# Antibody mutations at an arginine-rich site on a putative pre-16S rRNA nuclease

An arginine on one helix of the target met three antibody side chains at once, two aromatic and one acidic. It belonged to a largely basic surface of the putative pre-16S rRNA nuclease from the Parcubacteria group.

Target sequence: MKYLGIDYGAKRIGTAISDKDGRIAFPHRVIPNSRDAASRVARLVAEEHIAAIVIGDTRAVSGAANPVTKEAEEFAKRISAHTDIPVTRVWEAWSSIESTRYTEGAKNDASAAAIILQRFLDMRGGSVE

Starting antibody Fv: VH: EVQLVESGGGLVQPGGSLRLSCAASGFNLDFYEINWVRQAPGKGLEWVSWIFLLAGEIYYADSVKGRFTISRDNAKNSLSLQMNSLRDEDTAVYYCARLAYDDDDDDSDVWGQGTTVTVSS VL: DIQMTQSPSSVSASVGDRVTITCRASQGISYNAAWYQQKPGKAPKFLIYAADELASGVPSRFSGSGSGTDFTLTISSLQPEDFATYYCLQQTSIPLTFGGGTKVEIK

Predicted complex (target, then binder):
Amino acid sequence: MKYLGIDYGAKRIGTAISDKDGRIAFPHRVIPNSRDAASRVARLVAEEHIAAIVIGDTRAVSGAANPVTKEAEEFAKRISAHTDIPVTRVWEAWSSIESTRYTEGAKNDASAAAIILQRFLDMRGGSVE
Amino acid sequence: EVQLVESGGGLVQPGGSLRLSCAASGFNLDFYEINWVRQAPGKGLEWVSWIFLLAGEIYYADSVKGRFTISRDNAKNSLSLQMNSLRDEDTAVYYCARLAYDDDDDDSDVWGQGTTVTVSS
Amino acid sequence: DIQMTQSPSSVSASVGDRVTITCRASQGISYNAAWYQQKPGKAPKFLIYAADELASGVPSRFSGSGSGTDFTLTISSLQPEDFATYYCLQQTSIPLTFGGGTKVEIK
């Protein structure tokens, strides 16, 4: 069962894809946060046979009001409207990681998506990371 | 070698009909947003319609809604634009396009050469 | 619908001139503006995306700027091949909307 990880950002969206067994997350690509972003996700789901999506936002800082979180939730809803597969949101667990990742720059957007996805996959198992 | 090619343009009288075709090579149309964009002589670019087959979504500009219909040719990697009840203001070069939102090789900006529709009394 | 008001409608310029073209969106579109170049009888050519990113193969004399509602295309030193019509495009929502175009002509 392959998973797609998404790191939502205001200008760019990071993506990651798991192996076919859903054990290891790999960075995939960075796409613009444009009109076609949900269409690109839908295409990726079809082409890669993705069975579930995990979406987070690693840019939020701990304790700050963040309008990007509202935009990330709206994006998750658009993805759910374009695909018939589960979409899991992981907003709250990422505040310290979001701060660190945000300062590393744009080339790490796909790596951040892989971190989001990998942590989700590890927590499913409950015993191995 | 990603290409889009329009065909089917011609001269038609007001109230007539015409069917344009957009053929793709090098990619599967079903997985991409495809647009029709037109340009009247000496005028600017006007978006006409949009289709994303994977999600089953189609939109039309208000100026053509109810008169133009996009369809998929089941046997070919192509789209058709059926244009009915044509008016003088529909005279234009019609492009089909895969519009880019970045400079990614898999999502490159692709335009056809255009096909000319002339609506004339 | 989002209107894109592009100005000026035309500009007469000489080789080497700095040319500035503006677009104003009727509501906020974040960074979702693109710029296209079109020569007579040709399809439009993709120049700028995400307000300020150059498409592959576009000379560095072209630059874009802006966010929200106000966007600018600049040609820092006009070359003979730059005489063309330029269009902005908002890419945030359907219907997609082009600016009215700016024709850059030789003086």

All structures described here, and every gain, loss or lack of change, were computed rather than measured. Residues are numbered sequentially along each chain.

## Heavy-chain E33R

In CDR-H1, heavy-chain Glu33 lay against target Asp36 and Ser39 and hydrogen-bonded to the serine. The predicted effect of E33R was negative relative to the starting design. The arginine could not be placed reliably, but the reversed charge probably suited the neighborhood of target Arg35 poorly.

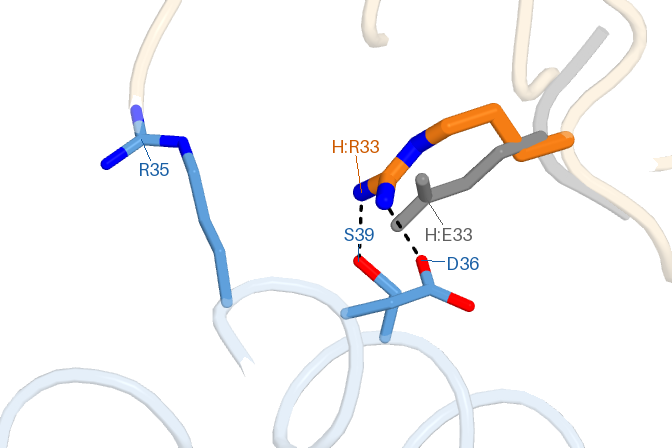
Heavy-chain E33R, with the old side chain in gray, the new one in orange, and target Arg35, Asp36 and Ser39 in blue. Only one of the repeated predictions is pictured each time, with dashes for its possible hydrogen bonds; the discussion ignores those that don't recur across predictions.

## Heavy-chain F31L

Heavy-chain Phe31, in the same loop, rested on target Arg43 and Glu47. Substituting leucine had a positive predicted effect, and this candidate became the best design so far. Leu31 touched the same two helical residues, so the contacts alone did not explain the gain.

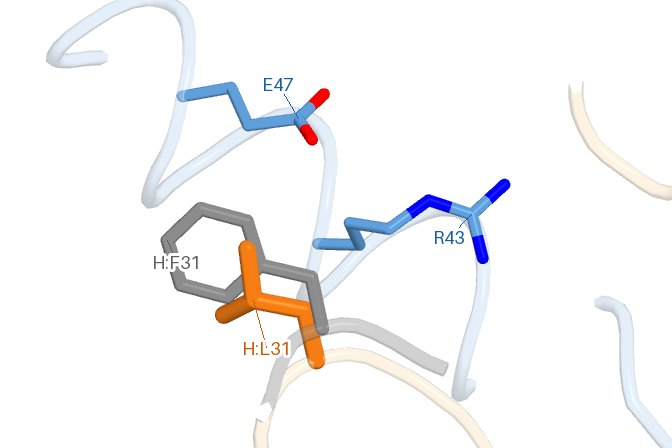
Heavy-chain F31L beside target Arg43 and Glu47.

## Light-chain Q91L

Light-chain Gln91 in CDR-L3 shared a backbone-to-backbone hydrogen bond with target Arg35. For Q91L the predicted effect was negative, and glutamine stayed. The bond, which needs no particular side chain, survived. Any cost may have come from removing a polar amide within the antibody.

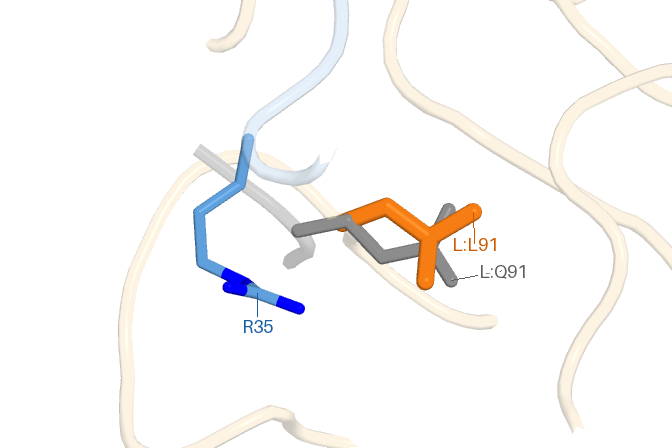
Light-chain Q91L with target Arg35.

## Heavy-chain E33G

In the best design so far, heavy-chain Glu33 formed a salt bridge with target Arg35 as well as contacting Asp36 and Ser39. Replacing it with glycine had a strongly negative predicted effect, and the mutation was dropped. No dependable pose emerged. Since both glycine and arginine fell short, the carboxylate itself probably mattered.

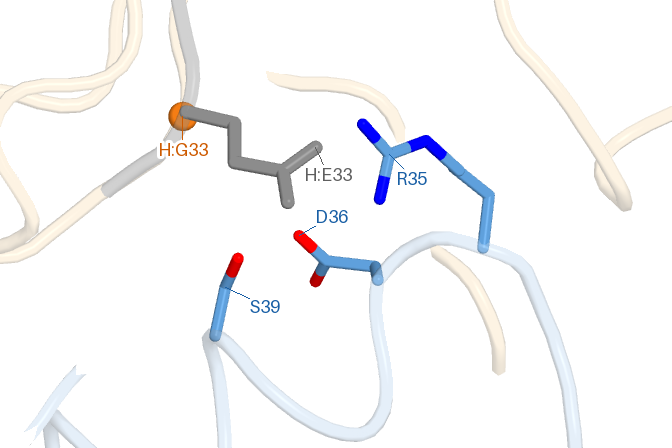
Heavy-chain E33G with target Arg35, Asp36 and Ser39.

## Heavy-chain Y101S

Heavy-chain Tyr101 in CDR-H3 leaned on target Ser34 and Asp36, where a loop led into the helix. The predicted effect of Y101S was positive, and it was carried forward with F31L.

Ser101 hydrogen-bonded to target Ser34, Asp36 and Arg40, while light-chain Asn32 gained a hydrogen bond to the backbone of target Asn33. A hydroxyl on a short side chain apparently fitted this polar corner better than a bulky ring, and may have let the neighboring loop settle closer.

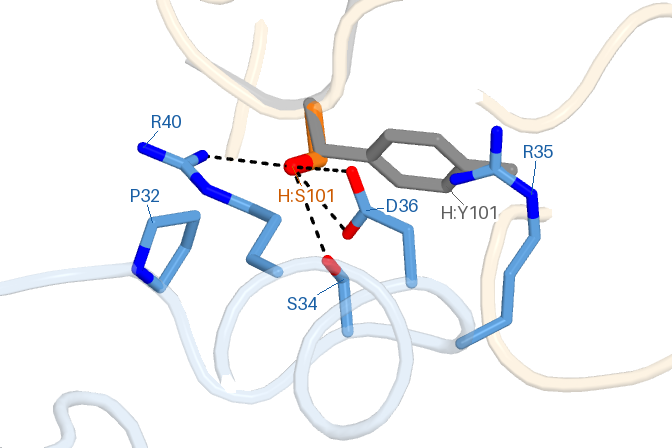
Heavy-chain Y101S among target Pro32, Ser34, Arg35, Asp36 and Arg40.

## Heavy-chain L99Q

Also in CDR-H3, heavy-chain Leu99 made a backbone hydrogen bond to target Arg35. The glutamine candidate showed a negative predicted effect and was set aside. Gln99 only grazed target Asp36. Heavy-chain Ser101 gained contact with target Pro32, but heavy-chain Asp104 lost a salt bridge to target Arg40, suggesting that leucine had helped to position the loop.

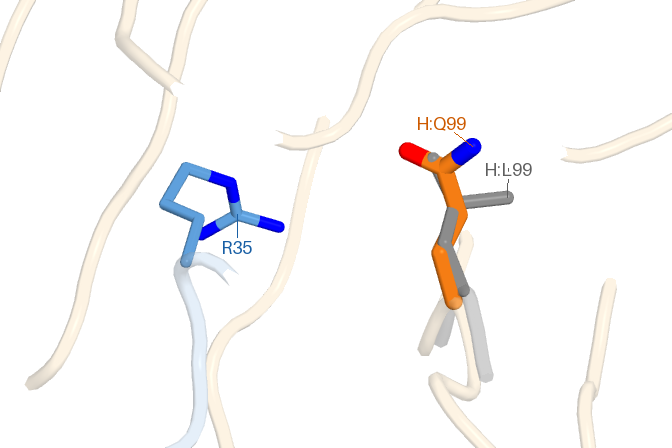
Heavy-chain L99Q near target Arg35.

## Heavy-chain A55L

Heavy-chain Ala55 in CDR-H2 touched target His82. When it was enlarged to leucine, the predicted effect was negative, so alanine remained.

Leu55 reached target Ala42 and His82, with a backbone hydrogen bond to the latter, and heavy-chain Glu57 gained a salt bridge to target Arg78. However, heavy-chain Phe52 lost its contact with the histidine. That ring packing may have been worth more than the additions.

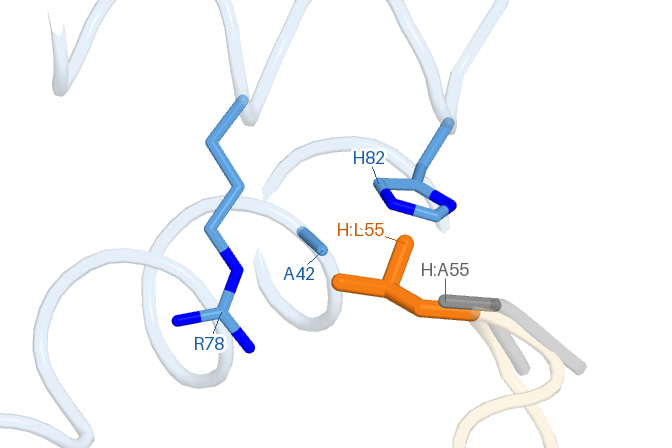
Heavy-chain A55L with target Ala42, Arg78 and His82.

## Light-chain D52Y

Light-chain Asp52 in CDR-L2 formed a salt bridge with Lys11, on a target loop. D52Y had a negative predicted effect and was not kept. Tyrosine lay against the lysine and hydrogen-bonded to it, but these neutral contacts seemed a poor exchange for a charge pair.

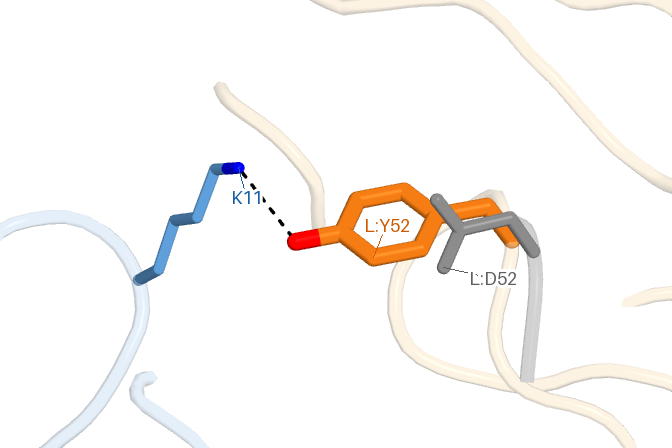
Light-chain D52Y beside target Lys11.

## Light-chain Y31Q

From CDR-L1, light-chain Tyr31 packed against the same target lysine. With glutamine in its place the predicted effect was negative, and tyrosine was retained. Gln31 scarcely reached target Lys11, so the broad ring had probably offered a better surface for the lysine's hydrocarbon stem.

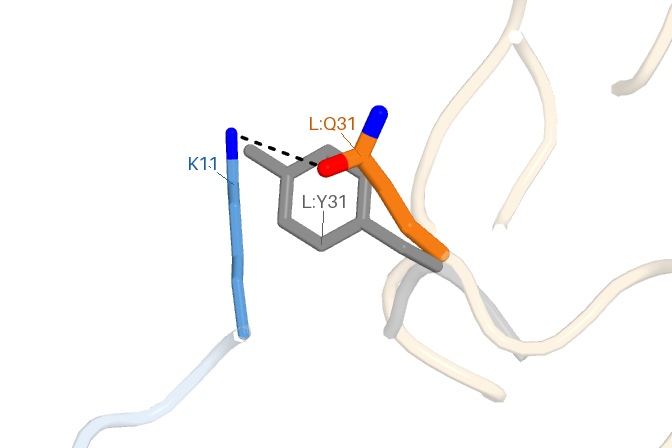
Light-chain Y31Q with target Lys11.

## Heavy-chain L54D

Heavy-chain Leu54 in CDR-H2 covered Ala42 on the target helix. The predicted effect of L54D was strongly negative, and the candidate was discarded. Aspartate found no consistent partner on the target, and heavy-chain Asp106 ended up near the like charge of target Glu47. A carboxylate is costly to strip of water and was probably ill suited to this nonpolar patch.

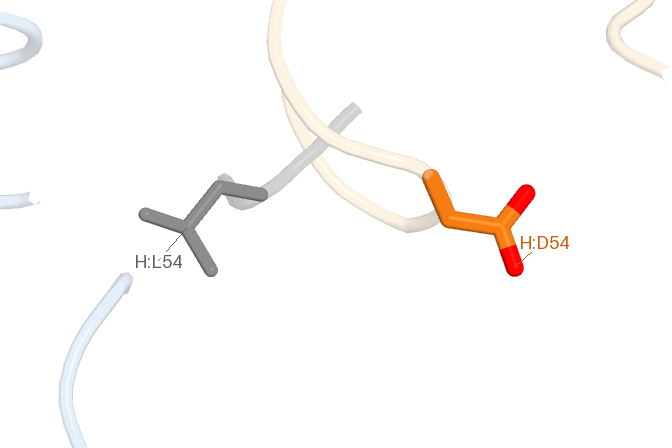
Heavy-chain L54D, with the old binder laid onto the new pose and no target residue close enough to be drawn.

## Light-chain A50D

Light-chain Ala50 in CDR-L2 made only glancing contact with target Lys11. Mutation to aspartate was essentially neutral in its predicted effect, and the best design so far kept alanine. Asp50 also just brushed the lysine, forming no salt bridge despite the opposite charges.

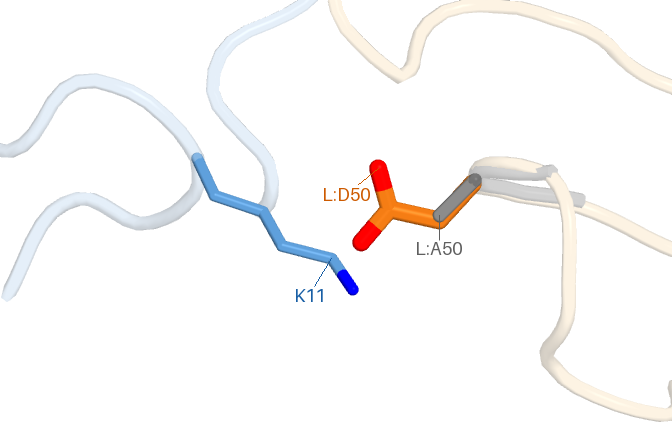
Light-chain A50D near target Lys11.

## Light-chain I94D

Light-chain Ile94 in CDR-L3 had touched target Arg35 at the start, but had no stable target contact in the best design so far. I94D gave a positive predicted effect and was adopted.

Asp94 lay against target Arg35 and formed a salt bridge with it. Elsewhere, heavy-chain Asp107 gained a salt bridge to target Arg29, while heavy-chain Asp104 lost one to target Arg40. The benefit probably came from putting an acid within reach of a positive charge.

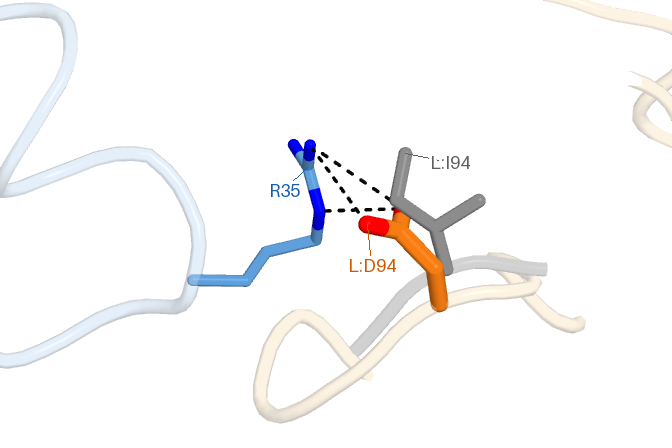
Light-chain I94D with target Arg35.

## Heavy-chain Y32D

Heavy-chain Tyr32 in CDR-H1 rested against target Arg43. For the aspartate candidate the predicted effect was negative, leaving tyrosine in place. Asp32 did form a salt bridge with that arginine, and heavy-chain Asp106 added a backbone hydrogen bond to it. Yet heavy-chain Arg98 now sat close to target Arg43, and repulsion, together with loss of the ring, may have outweighed the new bonds.

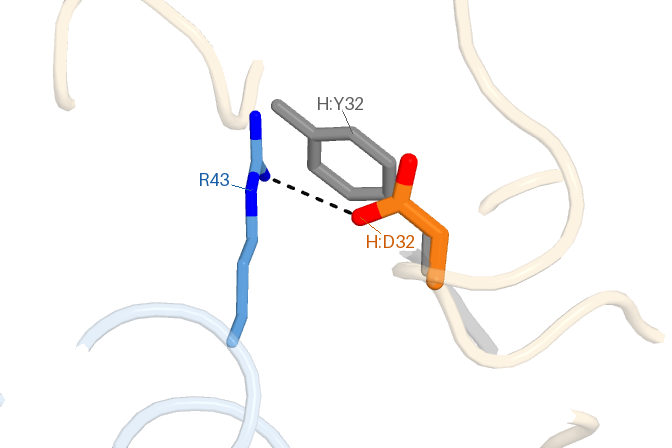
Heavy-chain Y32D beside target Arg43.

## Heavy-chain Y32L

Y32L exchanged the same heavy-chain ring on target Arg43 for a branched hydrocarbon. Its predicted effect was negative too, and it was not adopted. Leu32 still packed against the arginine, and heavy-chain Asp106 gained a backbone hydrogen bond to it and a salt bridge to target Arg29. Heavy-chain Arg98 again approached target Arg43. Both replacements thus suggested that the tyrosine ring helped keep two positive charges apart.

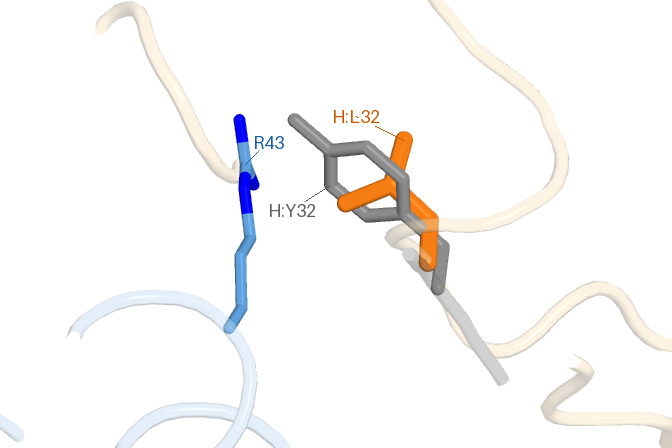
Heavy-chain Y32L beside target Arg43.

## Heavy-chain F31L and Y101S with light-chain I94D

The best design overall carried these three mutations. Their combined predicted effect was strongly positive relative to the start, and the interface was modelled with confidence.

Final sequence: VH: EVQLVESGGGLVQPGGSLRLSCAASGFNLDLYEINWVRQAPGKGLEWVSWIFLLAGEIYYADSVKGRFTISRDNAKNSLSLQMNSLRDEDTAVYYCARLASDDDDDDSDVWGQGTTVTVSS VL: DIQMTQSPSSVSASVGDRVTITCRASQGISYNAAWYQQKPGKAPKFLIYAADELASGVPSRFSGSGSGTDFTLTISSLQPEDFATYYCLQQTSDPLTFGGGTKVEIK

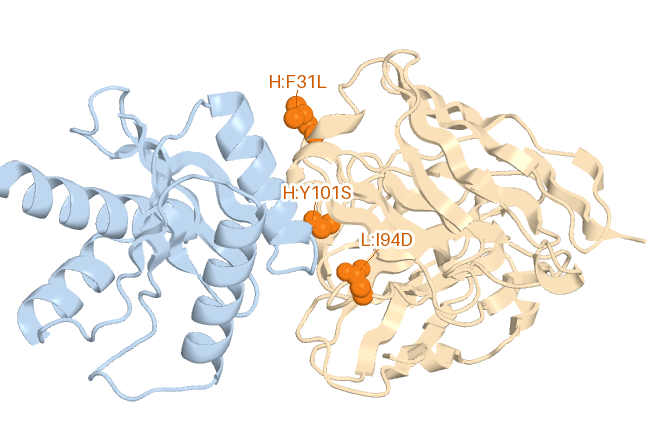
The whole final complex, with the target in pale blue, the binder in pale orange, and the side chains that differ from the start as orange spheres.

## What the target wanted from a binder

The predictions favored acids placed to pair with the target's arginines. Heavy-chain Glu33 and light-chain Asp94 engaged target Arg35, while heavy-chain Asp102, Asp104 and Asp107 between them engaged target Arg29, Arg40 and Arg43. At heavy-chain position 101, a small hydrogen-bonding serine was preferred to tyrosine. Near target Lys11, the preferences were a ring at light-chain position 31 and an acid at 52, although the latter's salt bridge was not seen in the final model.

Along the target helices, the predictions favored fitted packing by the heavy chain: Leu31 and aromatic Tyr32 against target Arg43, nonpolar Leu54 over target Ala42 and Ala46, and a small Ala55 beside Phe52 at target His82. The changes most to be avoided were stripping the side chain from heavy-chain Glu33 and putting an acid in place of heavy-chain Leu54. Reversing the Glu33 charge was also disfavored, as was switching polarity at heavy-chain Leu99 or light-chain Gln91. Even on this basic surface, an added acid was predicted to help only where it reached a partner without sacrificing useful packing.